Mutations in a minibinder designed against the phosphocarrier protein HPr

The target is HPr, a small phosphocarrier protein of the bacterial sugar phosphotransferase system, here from the Terrabacteria group. The site is a mostly helical surface where a hydrophobic patch adjoins positively charged side chains.

Target sequence: MLSKEIMIKNKTGLHARPAAQFVKEAAKFKSAISIEFKEKKVNAKSIIHVLSAGIAAGSIIHLSAEGEDEQQAIERLSEVIEKFEE

Starting binder, 65 residues: SRIRRRLRRMIRIVDRLRIRLTRIIVSVVKMGGSREARRILRSLAKTFFRLSDISDELRRRYRAA

In silico complex, binder last:
Amino acid sequence: MLSKEIMIKNKTGLHARPAAQFVKEAAKFKSAISIEFKEKKVNAKSIIHVLSAGIAAGSIIHLSAEGEDEQQAIERLSEVIEKFEE
Amino acid sequence: SRIRRRLRRMIRIVDRLRIRLTRIIVSVVKMGGSREARRILRSLAKTFFRLSDISDELRRRYRAA
């Protein structure tokens, strides 16, 4: 299992279009992917769970991946978060 | 241009719809885990992704115009 601490810097957070982009990308990996926020674990492959988590700009999250492609998942999803335009 | 103004208006409409849809999704989640609520949530999730795809397409066209 790999885990990485990420600050959500985009104005929108993990909502709306950024959330859709993230969840779509997460779904491409075989690893189990979760976000820990405020001591709760969220299934990163579920748009409903991600939207319900209330992850706003300035939030600190822990992105976790466990599986055969866990390193690629962490690297790619971190890049997706870093490249949010809104 | 006329095309760019039209695309910008469409983008704003779609963005507003995404915000409203998110509020609906959160409200349905708060209703609990009934079979009907889960079916509605699956439909709402599908619509959410469709709106996101539409927004991406409109933004591509806006940049190309």
């Amino acid at each position: 299992m790999l885990s990485k601490e990420i600050m959500i810097k985009n104005k929108t957070g993990l909502h709306a279009r950024p959330a859709a982009q993230f969840v779509k990308e997460a779904a491409k990996f075989k690893s189990a992917i979760s976000i820990e926020f405020k001591e709760k674990k969220v299934n990163a492959k579920s748009i409903i769970h991600v939207l319900s988590a209330g992850i706003a700009a300035g939030s600190i999250i822990h992105l976790s991946a466990e599986g055969e492609d866990e390193q690629q998942a962490i690297e790619r999803l971190s890049e997706v978060i870093e490249k949010f335009e809104e | 241009s006329r095309i760019r103004r039209r695309l910008r208006r469409m983008i704003r409409i779609v963005d507003r719809l995404r915000i409203r849809l998110t509020r609906i999704i959160v409200s349905v989640v708060k209703m609990g885990g009934s079979r009907e609520a889960r079916r509605i949530l699956r439909s709402l999730a599908k619509t959410f992704f469709r709106l996101s795809d539409i927004s991406d397409e409109l933004r591509r066209r806006y940049r190309a115009a």

HPr Ala16, Ala20, Val23, Ile47, Ile48 and Leu51 form the patch, and HPr Arg17 and Lys24 supply the positive charge. The binder meets them with two helices. Below, target residues are marked HPr, and all others belong to the binder. All structures are predicted, and every binding outcome is computed from them rather than measured.

The first mutant is Thr22→Ala + Phe49→Met. Thr22, on helix 1, rests against HPr Leu51, and Phe49, on helix 2, covers HPr Ala20, Val23, Lys24 and Ile47. Computed binding goes up, making this the best design so far. Ala22 keeps its contact, Met49 keeps all but HPr Val23, and Arg59 loses a salt bridge to HPr Glu86. Less bulk may let the helices settle more easily, although neither mutation can be credited alone.

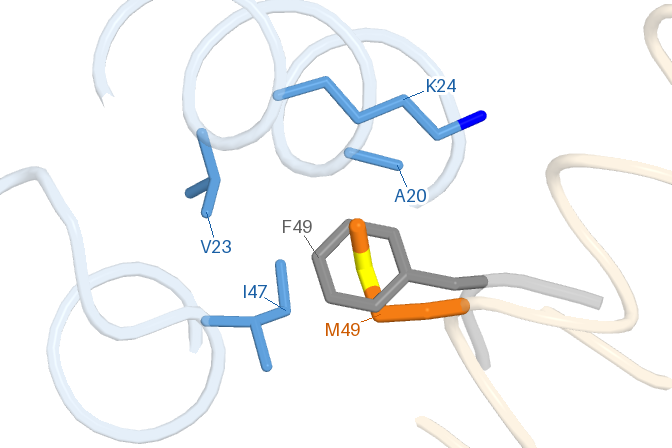
Phe49→Met beside HPr Ala20, Val23, Lys24 and Ile47, with the old side chain gray, the new one orange and target residues blue. These views use one predicted model apiece and draw its polar contacts as dashes; some don't hold up in repeat predictions, and the text doesn't count them.

Ser27→Ala + Ser55→Asp changes a helix 1 serine with no stable target contact and a helix 2 serine that grazes HPr Arg17. The modelled interaction gets stronger, and both mutations are kept. Asp55 forms a salt bridge with HPr Arg17, and Ser52 gains a hydrogen bond to HPr Lys24. The charge pairing may help, as may the helix-forming tendency of Ala27, which stays off the interface.

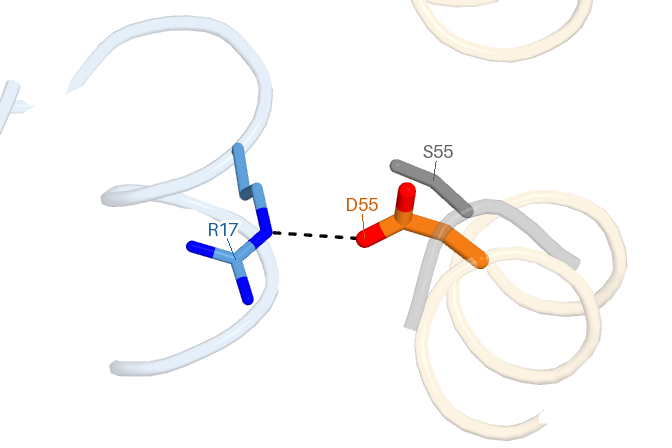
Ser55→Asp beside HPr Arg17.

Phe48→Asp replaces a helix 2 ring that lies among HPr Ala16, Ala20, Ile47 and Leu51. Computed binding drops sharply, and the mutant is discarded. No reliable bound arrangement is predicted, probably because a short, charged side chain cannot cover this nonpolar surface and is costly to bury.

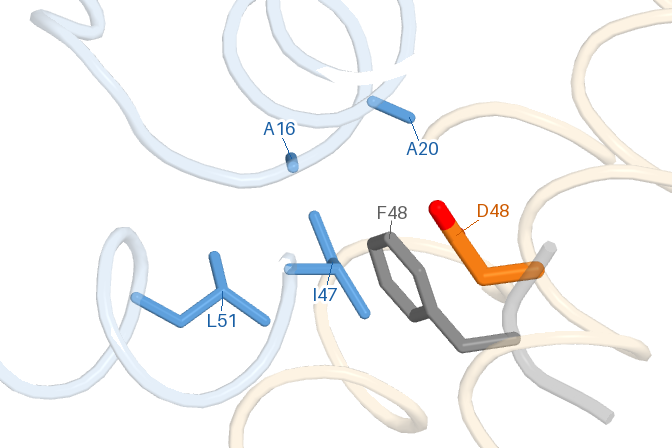
Phe48→Asp with HPr Ala16, Ala20, Ile47 and Leu51.

Arg18→Met alters a helix 1 residue that leans on HPr Arg17, placing like charges together. The modelled interaction becomes much stronger, and this mutant is now the best design so far. Met18 still lies against HPr Arg17, so the gain likely comes from removing repulsion while preserving packing.

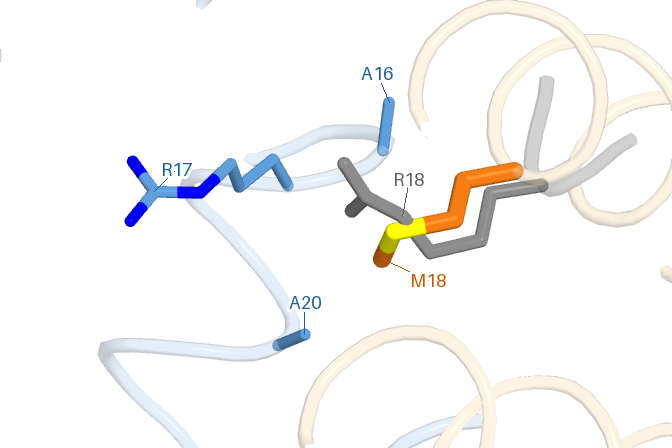
Arg18→Met with HPr Ala16, Arg17 and Ala20.

Leu41→Ile affects a helix 2 residue that by now only brushes HPr Ile48. Computed binding is essentially unchanged, so leucine stays. Isoleucine sits more fully against HPr Ile48, but this contact seems to add little.

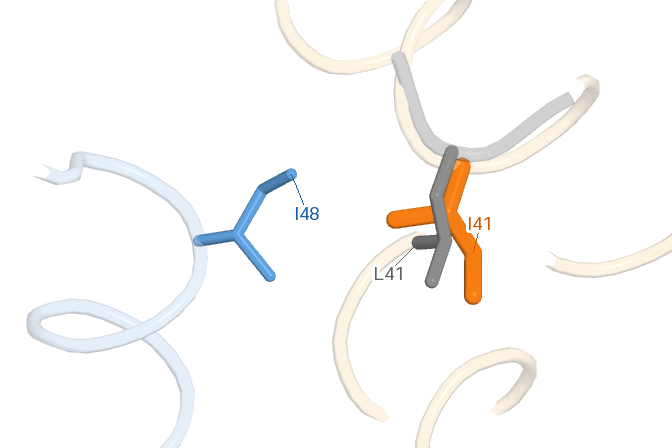
Leu41→Ile beside HPr Ile48.

In Leu21→Val + Ala22→Thr, both on helix 1, the leucine has no lasting target contact and the alanine meets HPr Leu51. Computed binding goes down relative to the best design so far, and the pair is dropped. Val21 remains off the interface and Thr22 reaches HPr Leu51, but Ile25 and Val26, which had both come to rest on that leucine, lose it. The branched threonine may prop the helix away, though Val21 could contribute.

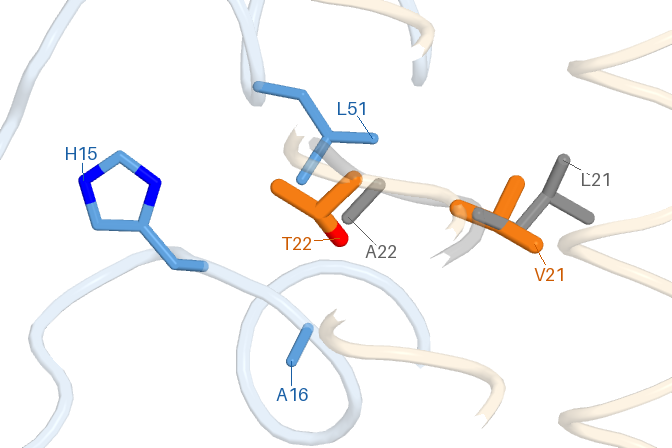
Leu21→Val + Ala22→Thr with HPr His15, Ala16 and Leu51.

Val26→Phe + Ala45→Val enlarges a helix 1 residue touching HPr Leu51 and a helix 2 residue touching HPr Ile48. The result is a much weaker modelled interaction, and neither is kept. Phe26 shifts to HPr Ser52, while Val45 contacts HPr Ile47 and Ile48. Leu41 also settles on HPr Ile48, and Arg59 pairs with HPr Glu86. Despite these additions, the extra bulk probably disturbs a close fit.

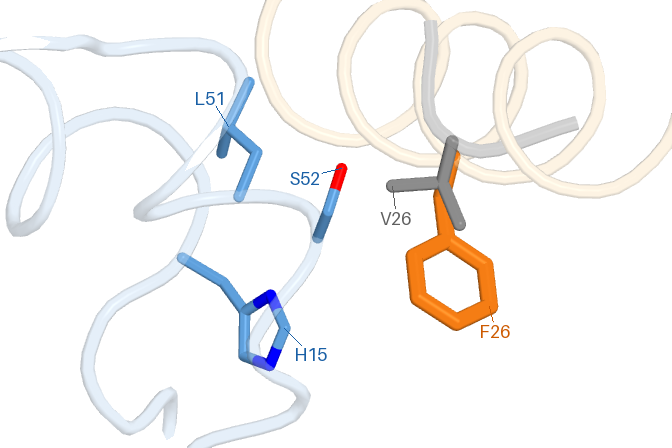
Val26→Phe with HPr His15, Leu51 and Ser52.

Ala22→Thr + Asp53→Asn changes the alanine on HPr Leu51 and a helix 2 aspartate salt-bridged to HPr Lys24. The modelled interaction weakens, and the mutant is set aside. Thr22 keeps the leucine contact and adds a hydrogen bond to the HPr Ala16 backbone, and Met18, Val29 and Leu41 gain packing. However, Val26 leaves HPr Leu51, and Asn53 holds the lysine by a hydrogen bond alone. Either loss could outweigh the gains.

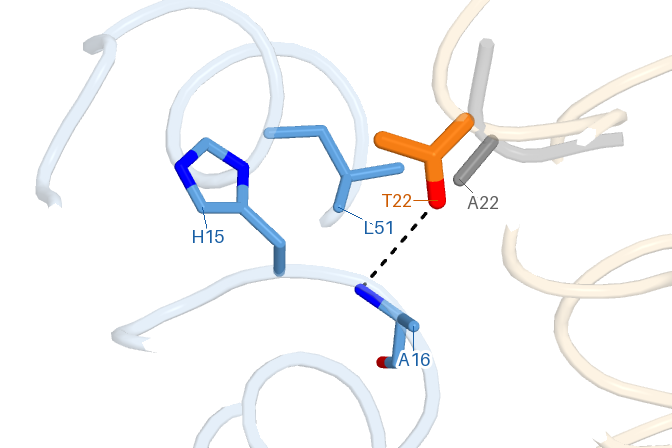
Ala22→Thr with HPr His15, Ala16 and Leu51.

Ile25→Gln puts a polar side chain where helix 1 rests on HPr Leu51. Computed binding falls, and isoleucine is retained. Glutamine touches the same residue, so the contacts do not explain the drop, though an amide is plausibly a poorer partner for leucine.

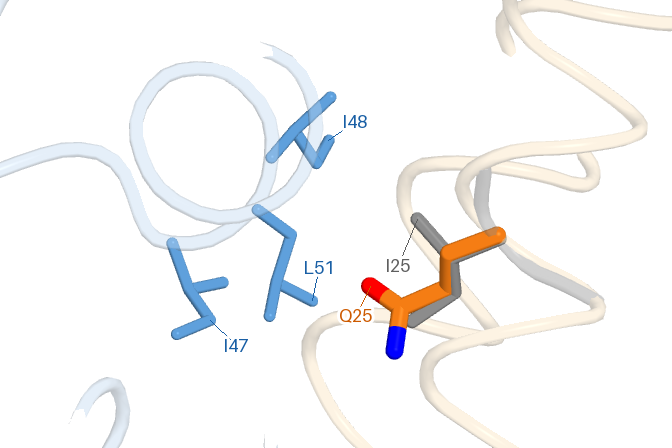
Ile25→Gln with HPr Ile47, Ile48 and Leu51.

Ala22→Val + Arg59→Glu enlarges the alanine facing HPr Leu51 and reverses the charge of a helix 2 arginine lying against HPr Arg17. Computed binding goes down steeply, and the pair is rejected. Glu59 and Asp15 form salt bridges with HPr Arg17, and Val22 still meets HPr Leu51, but Met18, Ile25 and Val26 lose their packing. Valine may displace helix 1, and the separate effect of Glu59 is unknown.

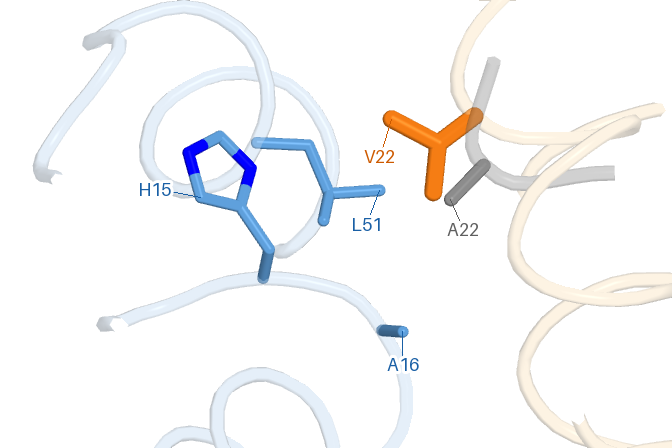
Ala22→Val with HPr His15, Ala16 and Leu51.

Ala45→Trp places a large ring where a methyl group meets HPr Ile48. The modelled interaction gets weaker, so alanine remains. Tryptophan touches both HPr Ile47 and Ile48, as valine did, suggesting that wider contact here comes with crowding.

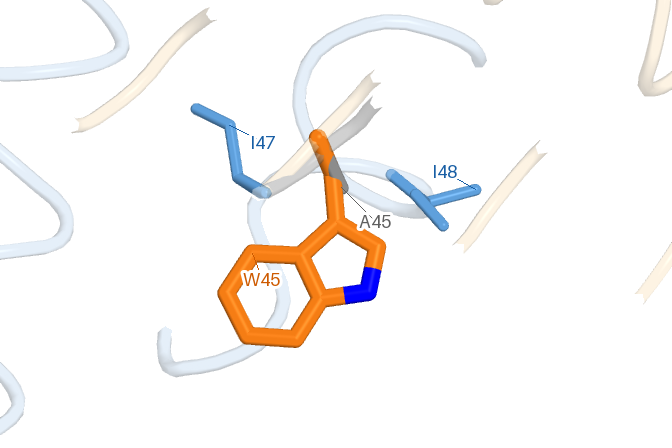
Ala45→Trp beside HPr Ile47 and Ile48.

Val29→Asn changes a helix 1 residue in marginal contact with HPr Ile48 and Ser52. Computed binding holds about level, and the mutation is not adopted. Asn29 lies against HPr Ile48, as does Leu41, and donates or accepts a hydrogen bond at HPr Ser52. That bond may merely replace one with water.

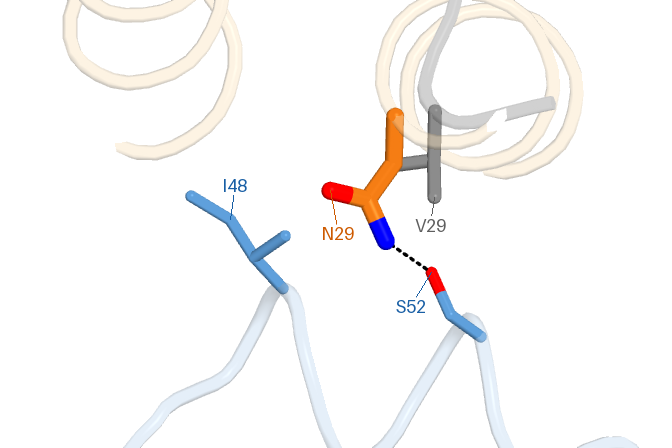
Val29→Asn beside HPr Ile48 and Ser52.

Met18→Leu + Ser52→Asp replaces the methionine on HPr Arg17 and a helix 2 serine hydrogen-bonded to HPr Lys24. The modelled interaction is about as strong as before, and the best design so far stands. Leu18 preserves the packing. Asp52 forms salt bridges with HPr Arg17 and Lys24, touches HPr Ala20 and hydrogen-bonds to HPr Gln21. With Asp53, Asp55 and Asp56 already nearby, another acid may have little to offer.

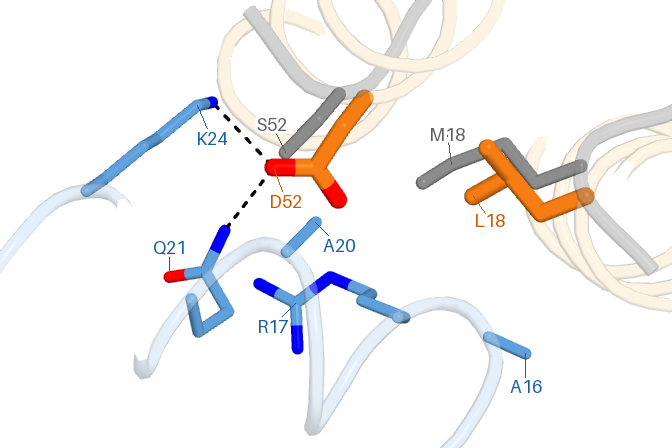
Met18→Leu + Ser52→Asp with HPr Ala16, Arg17, Ala20, Gln21 and Lys24.

Leu41→Lys + Phe48→Lys substitutes the leucine that skims HPr Ile48 and the ring covering HPr Ala16, Ala20, Ile47 and Leu51. A large fall in computed binding follows, and the mutant is discarded. The binder can no longer be placed with confidence. As with aspartate, charge at position 48 is the likely cause, although Lys41 may share responsibility.

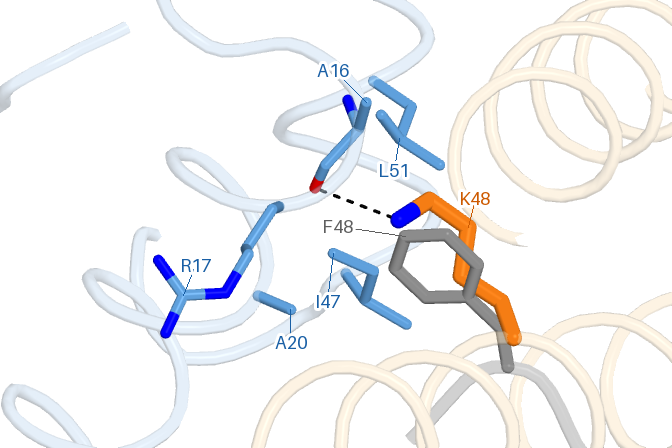
Phe48→Lys with HPr Ala16, Arg17, Ala20, Ile47 and Leu51.

Ala22→Ile + Asp56→Leu alters the alanine on HPr Leu51 and a helix 2 aspartate that bridges HPr Arg17 and Lys24. The modelled interaction is far weaker, and neither mutation is kept. Ile22 extends to HPr Ala16, but Leu56 finds no stable partner, and Met18, Ile25 and Val26 lose their packing. New contacts from Asp15 and Asp55 to HPr Arg17 do not compensate. Both crowding and the lost salt bridges probably matter.

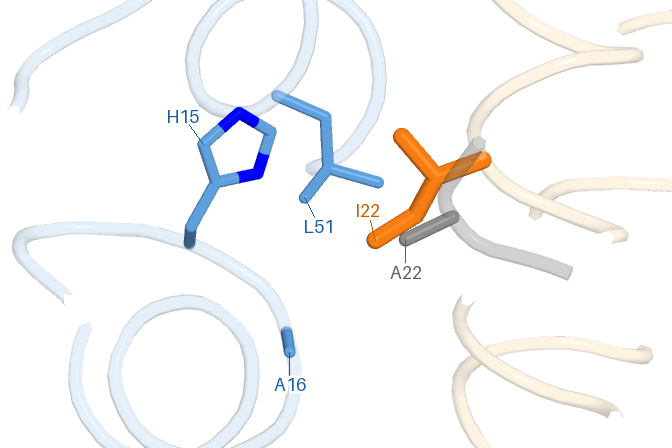
Ala22→Ile with HPr His15, Ala16 and Leu51.

Asp55→Asn neutralizes a residue salt-bridged to HPr Arg17. Computed binding scarcely moves, and aspartate stays. Asn55 still lies against the arginine, so this bridge appears dispensable, perhaps because Asp56 pairs with the same residue.

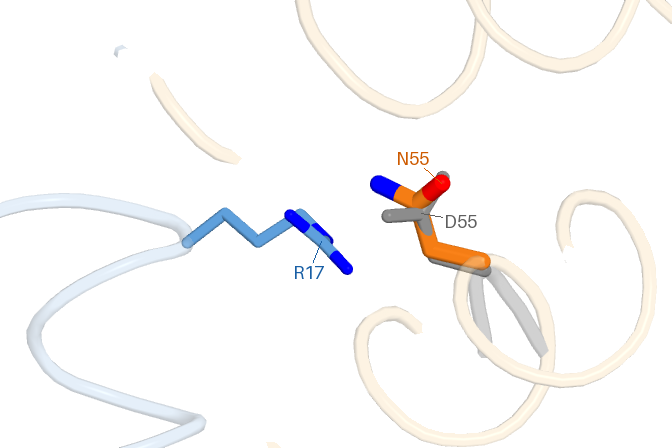
Asp55→Asn beside HPr Arg17.

Phe48→Tyr + Ser52→Ala adds a hydroxyl to the ring on the hydrophobic patch and removes the one bonded to HPr Lys24. Computed binding goes down by a wide margin, and the pair is dropped. Tyr48 hydrogen-bonds to the HPr Ala16 backbone but leaves HPr Ala20, which Ala52 only grazes. Arg59 regains HPr Glu86, while position 52 loses its bonds to the lysine and Met18, Ile25 and Val26 lose their packing. Either mutation could have shifted the binder.

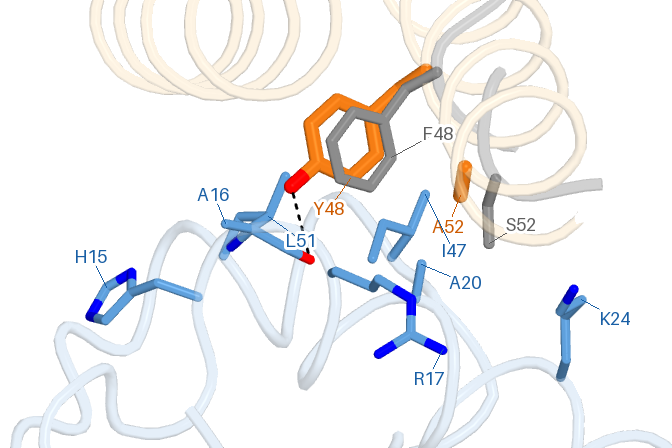
Phe48→Tyr + Ser52→Ala with HPr Ala16, Ala20, Lys24, Ile47 and Leu51.

The best design overall carries Arg18→Met + Thr22→Ala + Ser27→Ala + Phe49→Met + Ser55→Asp. Its modelled interaction is much stronger than that of the starting binder, and its interface is predicted with confidence.

Final sequence: SRIRRRLRRMIRIVDRLMIRLARIIVAVVKMGGSREARRILRSLAKTFMRLSDIDDELRRRYRAA

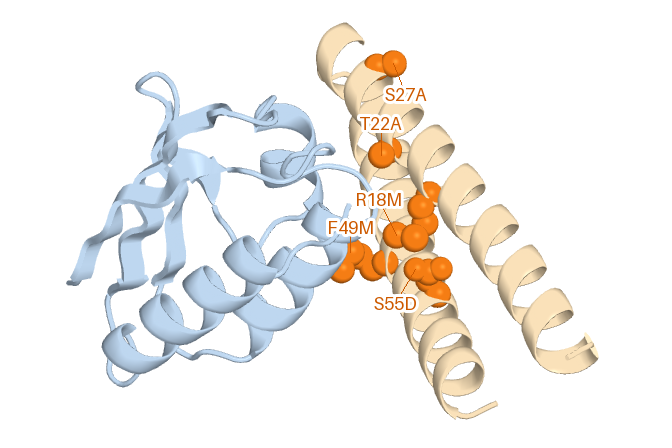
The final complex, with HPr pale blue, the binder pale orange and side chains that differ from the start as orange spheres.

Against HPr, the predictions favor a closely fitting nonpolar core with an acidic border. Phe48 anchors the core on HPr Ala16, Ala20, Ile47 and Leu51, with Met49 alongside and the aliphatic Ile25 and Val26 on HPr Leu51. Alanine is favored at positions 22 and 45, although position 22 was only ever changed together with another. Position 18 does best with an uncharged, nonpolar side chain such as methionine against HPr Arg17. At the border, Ser52 and Asp53 engage HPr Lys24, and Asp56 pairs with both HPr Arg17 and Lys24, whereas positions 29, 41 and 55 tolerate modest substitutions. The predictions disfavor charge at position 48, arginine at 18, a polar residue at 25 and added bulk where the helices lie close to HPr, even when that bulk brings new contacts.